Researcher: The target is origin of replication complex subunit 2 (ORC2) from Arabidopsis thaliana: MEDIENIEEDEYGFSRNYFLAKELGGASKRSAHKLSDIHIVDEQELRETASTIEMKHSKEISELMSDYKTMYSKWVFELRCGFGLLMYGFGSKKALVEDFASASLTDYSVVVINGYLPSVNLKQVLLALAELLSELLKCKRKSSGSLSKGQETFPSRSMDDILSFLHGPQSGDKDCFICVVVHNIDGPALRDPESQQTLARLSSCSHIRLVASIDHVNAPLLWDKKMVHKQFNWLWHHVPTFAPYNVEGVFFPLVLAQGSTAQTAKTAAIVLQSLTPNGQNVFKILAEYQLSHPDEDGMPTDDLYSASRERFFVSSQVTLNSHLTEFKDHELVKTKRNSDGQECLNIPLTSDAIRQLLLDLNQ

The starting nanobody, numbered sequentially along its chain, is: QVQLQESGGGLVQPGGSLRLSCAASGFTFSFYAMYWVRQAPEKGLEWVSTISTGGSSTYYKDSVKGRFTVSRDNAKNTLYLQMNSLKPEDAAQYYCARGEPGFYILTKAPSYMDVRGQGTQVTVSS

Modelled complex:
Amino acid sequence: MEDIENIEEDEYGFSRNYFLAKELGGASKRSAHKLSDIHIVDEQELRETASTIEMKHSKEISELMSDYKTMYSKWVFELRCGFGLLMYGFGSKKALVEDFASASLTDYSVVVINGYLPSVNLKQVLLALAELLSELLKCKRKSSGSLSKGQETFPSRSMDDILSFLHGPQSGDKDCFICVVVHNIDGPALRDPESQQTLARLSSCSHIRLVASIDHVNAPLLWDKKMVHKQFNWLWHHVPTFAPYNVEGVFFPLVLAQGSTAQTAKTAAIVLQSLTPNGQNVFKILAEYQLSHPDEDGMPTDDLYSASRERFFVSSQVTLNSHLTEFKDHELVKTKRNSDGQECLNIPLTSDAIRQLLLDLNQ
Amino acid sequence: QVQLQESGGGLVQPGGSLRLSCAASGFTFSFYAMYWVRQAPEKGLEWVSTISTGGSSTYYKDSVKGRFTVSRDNAKNTLYLQMNSLKPEDAAQYYCARGEPGFYILTKAPSYMDVRGQGTQVTVSS
């Protein structure tokens, strides 16, 4: 995990800024240096080292971006051939993929999905795609305005019905497609199996092409062999950018190394600050309970509900469960049963990390 | 709850410039791609431009490309449209619109645009 030149990976608990200097092993196009020294847990030293690396290589990074622009015509050709494009490499790929779409896909309809957000309404994406496909298949008519297409038949269909429609129509023209750009197909909004199955089925539609980015080293574990070989049909493009994660990083920390089994207080605080104030307050109740009861296996879920409801942070069990699902999705909370058989909630951090987290949440 | 308030319109001569603003409140502005749309008399809504959630990507209707610039300031919850080299065809009521969280459509008017404000009138005298 510490082999960024070929096999070096970042240490747990590093700030997201130090990823500007790191790359996954097996593909090194940058100047070599001793990145293993960065695993020292002092975040300030790591930030300073990453800034120094960025300064030394700014010309090479600029040349890389120019080289990627020369590949845009090849990427368009690959999309026309029916492949999906999967962009991976160190640094944010958002600006690169958006530049590709704006420069080279101007003749196509392009839908952009931001997988780095906490949630995405995939049904609304499918409805939008169905409407765009209906317009595409009416290739005999010139559209003069937005109102000429007022009678579409999708409003109450299930997602399965919409996907069946997307698979059905054929024109035979290989240049007749809608491009779907997915920023962070491995992101929190899309990571669940149902979302990945929906995207794979979408990718197999003859008039749909995907361009996606990943940042998680374990992203391929989202897919089974059918998804990879028959539905996504990925061409893998290594496109390290060394660009900061200015937009993606606001919504959740991105870790390029093997997933951490423990979060730091700073990483957890960033995730929690993206949640509603009521969600944060529910988490604080759990955290304070766990600090007060260090010998227990966590807080009983019923007690958390009662405490949260008395303080008006939740109005129902459904609302609490929504917050708990968000906490579990970000590995902030684990569920287990205590010796009495009750379901209990546990924050998998040390007491010192929890204290630091509470200080950060209080401002 | 969700509020969008447009301002900055006015009367301008052909070839002139205006800068429109859209103040957003009641929602997390930075989660949404934003749109400018316009409506001329006796016409439907016409998409003008799109800006991504972070402001890094911008897209324009062909008739305004090169003359209009969309921008946003997420710290101020404000969307902008700089309009240069205005033509009589640009005269319309201008609205900002909020998209769906999590996705947006490039190069065409999306099927859903959340238009809430009263708009701001742009008049180009002949």

Modeller: All structures and binding outcomes here are computed predictions, and none is an experimental measurement.

Researcher: What happens with phenylalanine 103 to tyrosine and leucine 106 to phenylalanine, in the binder's CDR3?

Modeller: The pair is predicted to be neutral. Tyr103 keeps the target's Gln124, Val125 and Ala128 but loses Ile113. The larger Phe106 retains the backbone hydrogen bond to target Val110 and also reaches Glu98, Ala101 and Val112. Gains and losses may cancel, and the start remains the running best.

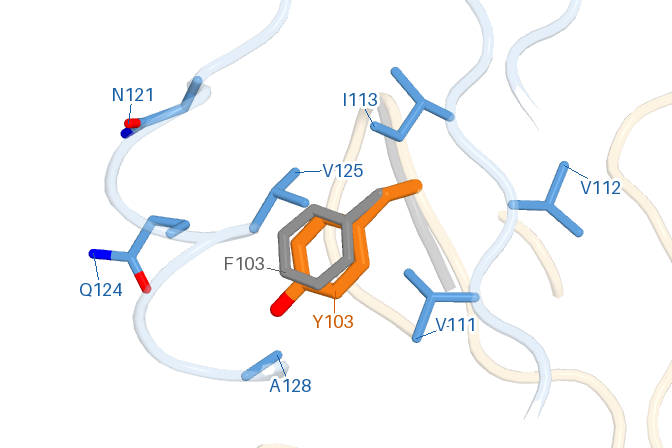
Phenylalanine 103 to tyrosine, with the old side chain gray, the new orange, and target residues including Ile113 and Val125 blue. Throughout, dashed lines are the polar contacts of just the one model drawn; a bond that most other predictions lack is treated as absent in the text.

Researcher: And phenylalanine 103 to methionine with isoleucine 105 to valine?

Modeller: Predicted binding is essentially unchanged, so neither is kept. Met103 holds only target Val125 and Ala128, while the shorter Val105 just grazes target Leu132, where isoleucine packs. This patch seems to tolerate other hydrophobic side chains.

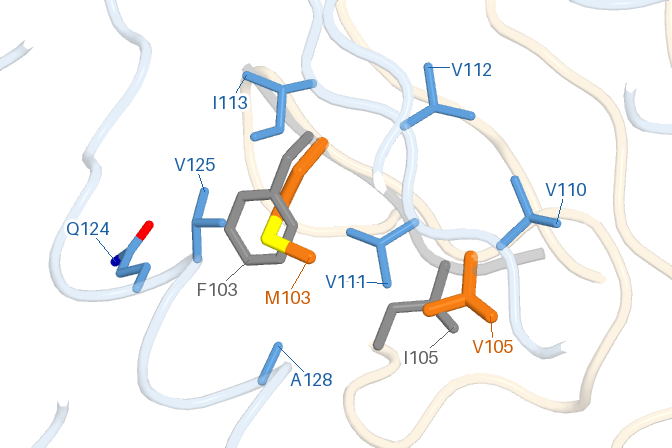
Phenylalanine 103 to methionine and isoleucine 105 to valine, near target Val111, Val125 and Ala128.

Researcher: What about phenylalanine 31 to tyrosine in CDR1, with serine 56 to arginine in CDR2?

Modeller: This variant is predicted to improve binding and becomes the running best. Tyr31 keeps the contact with target Phe251 and adds Val247. Position 56 trades a hydrogen bond to target Glu98 for packing against Ala95, plausibly through arginine's long aliphatic stem. Either mutation could contribute.

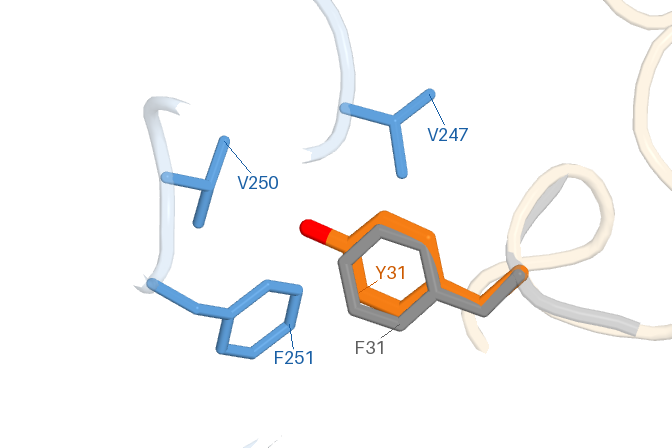
Phenylalanine 31 to tyrosine, beside target Val247 and Phe251.

Researcher: From there, how do tyrosine 31 to leucine, arginine 56 to glycine and serine 57 to valine fare?

Modeller: They come out behind in the prediction and are dropped. Leu31 keeps target Phe251 but loses Val247, and Gly56 gives up target Ala95. Val57, lacking a hydroxyl, rests against target Glu98 instead of hydrogen bonding to its backbone.

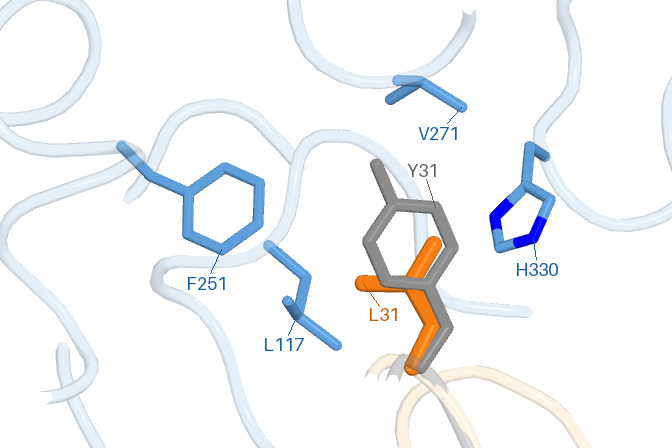
Tyrosine 31 to leucine, near target Leu117 and Phe251.

Researcher: What about phenylalanine 103 to tyrosine, leucine 106 to isoleucine, threonine 107 to leucine and tyrosine 112 to threonine, all in CDR3?

Modeller: The set is predicted to be strongly deleterious and is discarded. In the running best, Phe103 sits against the target helix bearing Val125, while Leu106 and Thr107 lie along target Val110 and Ser109. The variant cannot be placed reliably, so its contacts are unknown and no single mutation can be blamed.

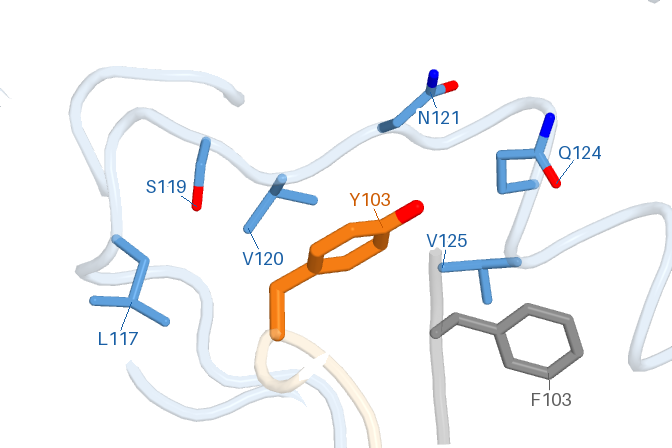
Phenylalanine 103 to tyrosine, with target Asn121, Gln124 and Val125.

Researcher: And arginine 56 to glycine, framework lysine 61 to alanine, and serine 111 to arginine in CDR3?

Modeller: Predicted binding is reduced, so the running best stands. Arg111 replaces a hydrogen bond to target Glu131 with a salt bridge and reaches Gln124, Leu127 and Ala128. However, Gly56 loses target Ala95, and binder Phe103 loses target Ala128. Position 61 makes no lasting contact either way.

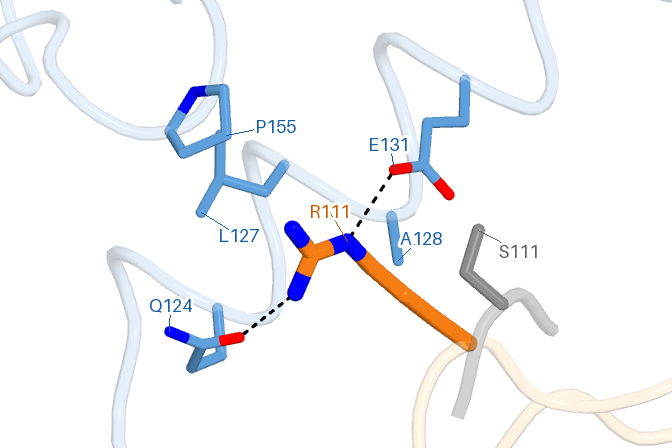
Serine 111 to arginine, among target Gln124, Leu127, Ala128 and Glu131.

Researcher: What does arginine 56 to glycine do alone?

Modeller: It is predicted to impair binding, so arginine stays. Packing against target Ala95 disappears, and new hydrogen bonds elsewhere apparently do not compensate. The lost contact or glycine's flexibility may be responsible, and may also burden the earlier Gly56 variants.

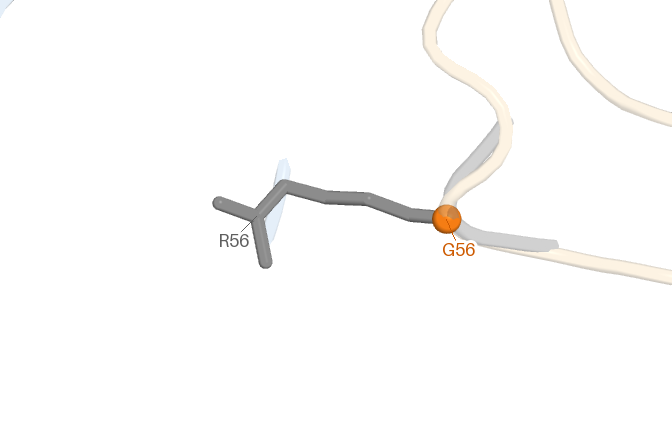
Arginine 56 to glycine, with no target residue near enough to draw.

Researcher: Suppose arginine 56 to glycine comes with serine 57 to threonine and tyrosine 112 to tryptophan?

Modeller: That comes out behind in the prediction and is set aside. Thr57 hydrogen bonds to target Glu98, which Gly56 only brushes. Trp112, like the tyrosine before it, finds no stable partner. Losing arginine may again be the cost.

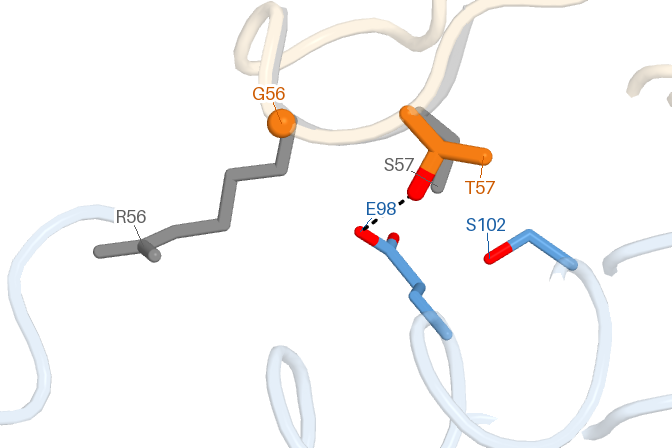
Serine 57 to threonine and arginine 56 to glycine, by target Glu98 and Ser102.

Researcher: What about tyrosine 31 to leucine, arginine 56 to glycine, serine 57 to valine, tyrosine 112 to tryptophan and valine 115 to tyrosine?

Modeller: Predicted binding is slightly improved, making this the running best. Leu31 keeps target Phe251, Gly56 loses its contact, and Val57 lies against target Glu98 and Ser102. Trp112 now meets target Ala128, and binder Lys108 gains a salt bridge to target Glu131. The first three mutations are unfavorable together, so the CDR3 pair at 112 and 115 appears to tip the balance, although Tyr115 has no steady contact.

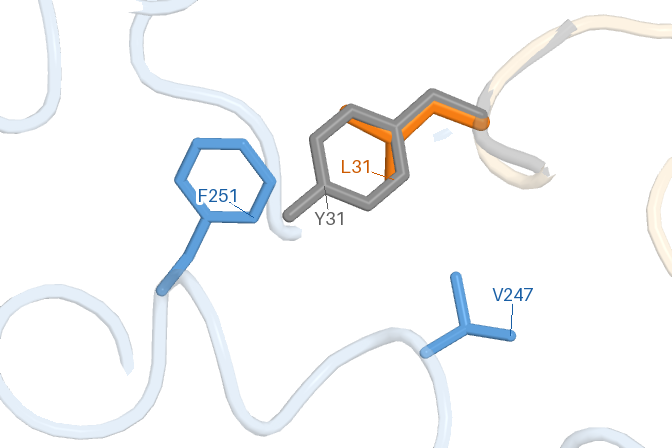
Tyrosine 31 to leucine, beside target Val247 and Phe251.

Researcher: On that background, what of threonine 28 to isoleucine in CDR1, with alanine 109 to lysine and tyrosine 115 to valine in CDR3?

Modeller: They are predicted to impair binding greatly and are not kept. None of these positions engages the target steadily, before or after, yet the pose shifts. Binder Ile105 loses target Val111, and binder Lys108 loses target Glu131 and Leu132. The effect may be indirect, through loop shape.

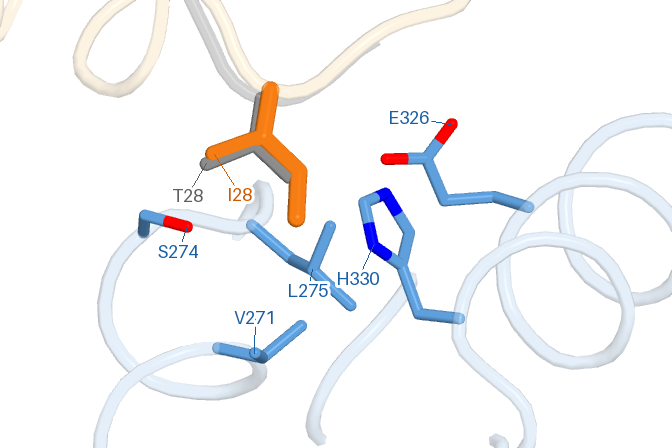
Threonine 28 to isoleucine, near target Val271, Ser274 and Leu275.

Researcher: And tyrosine 59 to serine, in CDR2?

Modeller: This mutation is predicted to be beneficial and joins the running best. Tyr59 only skims target Ala101, Leu105, Thr106, Tyr108 and Val110, and serine makes no persistent contact. No new interaction explains the gain; perhaps removing a bulky, poorly seated ring lets the binder settle.

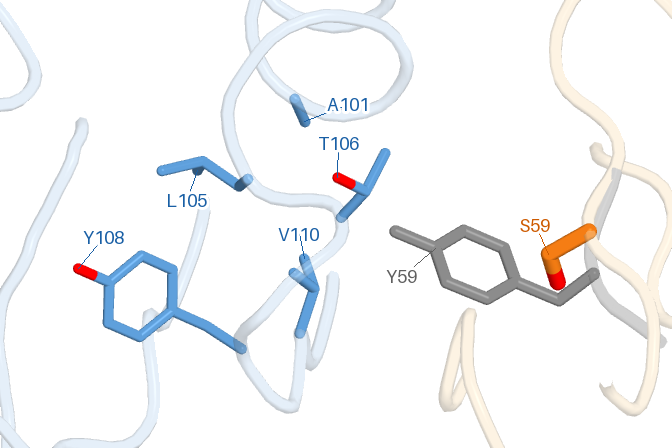
Tyrosine 59 to serine, facing target Ala101, Leu105 and Thr106.

Researcher: How about serine 59 to tyrosine, lysine 108 to arginine and tyrosine 115 to valine?

Modeller: The combination is predicted to be deleterious and is dropped. Arg108 preserves lysine's salt bridges to target Glu131 and Glu135 and adds Leu132. Tyr59 hydrogen bonds to the backbone of target Thr106, and position 115 stays unengaged. Restoring the ring at 59 may contribute despite that bond.

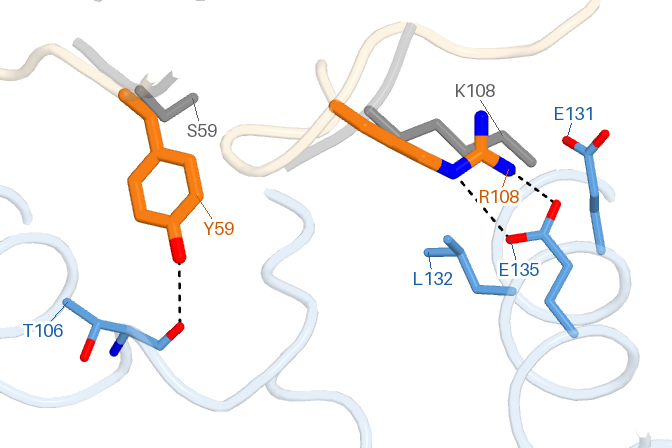
Lysine 108 to arginine and serine 59 to tyrosine, with target Thr106, Glu131 and Glu135.

Researcher: And serine 30 to aspartate in CDR1, with serine 59 to tyrosine and tyrosine 115 to valine?

Modeller: Predicted binding is reduced, leaving the running best in place. Previously unengaged, position 30 gains a salt bridge to target Lys266, while Tyr59 makes only glancing contacts and Val115 none that last. The mutations shared with the previous variant, at 59 and 115, are the likelier cause.

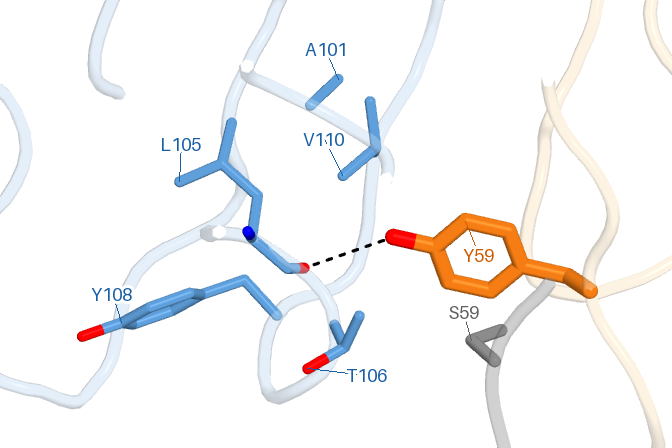
Serine 59 to tyrosine, near target Ala101, Leu105, Thr106 and Val110.

Researcher: What does leucine 106 to methionine do?

Modeller: It is predicted to be neutral, so leucine stays. Met106 keeps the backbone bond and packing with target Val110 and extends to Ala101 and Val112, while binder Phe103 loses target Ala128. As with phenylalanine here, backbone pairing may matter more than extra reach.

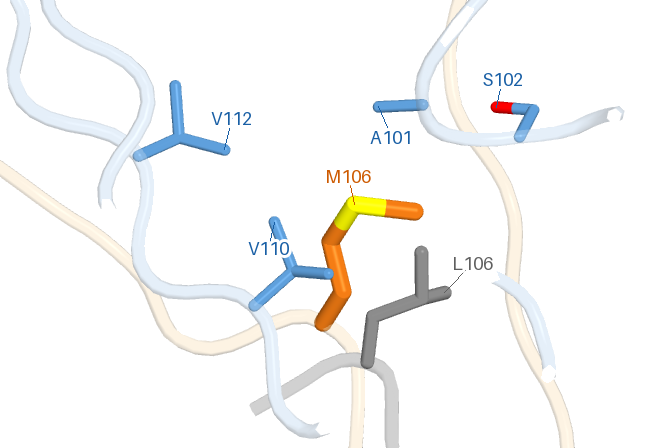
Leucine 106 to methionine, against target Ala101, Val110 and Val112.

Researcher: Which design is best overall?

Modeller: The one carrying Leu31, Gly56, Val57, Ser59, Trp112 and Tyr115. It comes out far ahead of the start in the prediction, with a confidently modelled interface: QVQLQESGGGLVQPGGSLRLSCAASGFTFSLYAMYWVRQAPEKGLEWVSTISTGGGVTSYKDSVKGRFTVSRDNAKNTLYLQMNSLKPEDAAQYYCARGEPGFYILTKAPSWMDYRGQGTQVTVSS

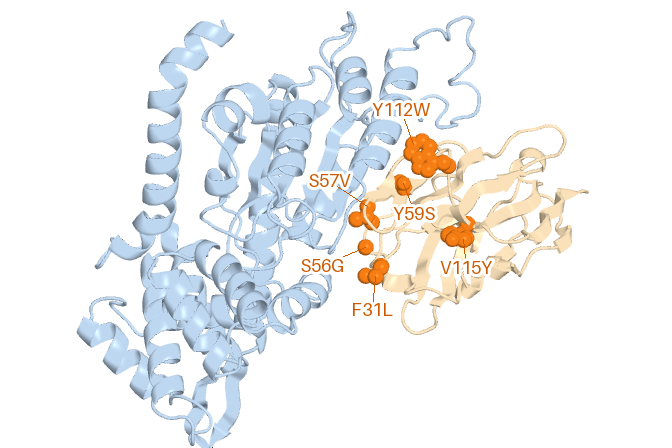
The final complex, with the target pale blue, the binder pale orange and side chains that differ from the start as orange spheres.

Researcher: So what does this target want from a binder?

Modeller: The predictions favor a CDR3 whose backbone, at Gly102, Tyr104 and Leu106, pairs with the target strand at Asn114, Val112 and Val110. Hydrophobic side chains suit binder positions 103, 105 and 106, covering that strand and the helix bearing target Val125, Ala128 and Leu132. A positive charge at binder 108 complements target Glu131 and Glu135, with binder Ser111 adding a hydrogen bond to the former.

They also favor binder Trp112, against target Gln124, Leu127 and Ala128, together with binder Tyr115, though neither is tested alone. Binder position 31 suits a nonpolar or aromatic side chain against target Phe251, and 59 suits small serine over tyrosine. Arginine beats glycine at 56 in isolation, even though the best design carries glycine.

The predictions argue against changing much of the CDR3 core at once, assuming that residues without contacts are free to change, or counting on an extra salt bridge to offset losses elsewhere.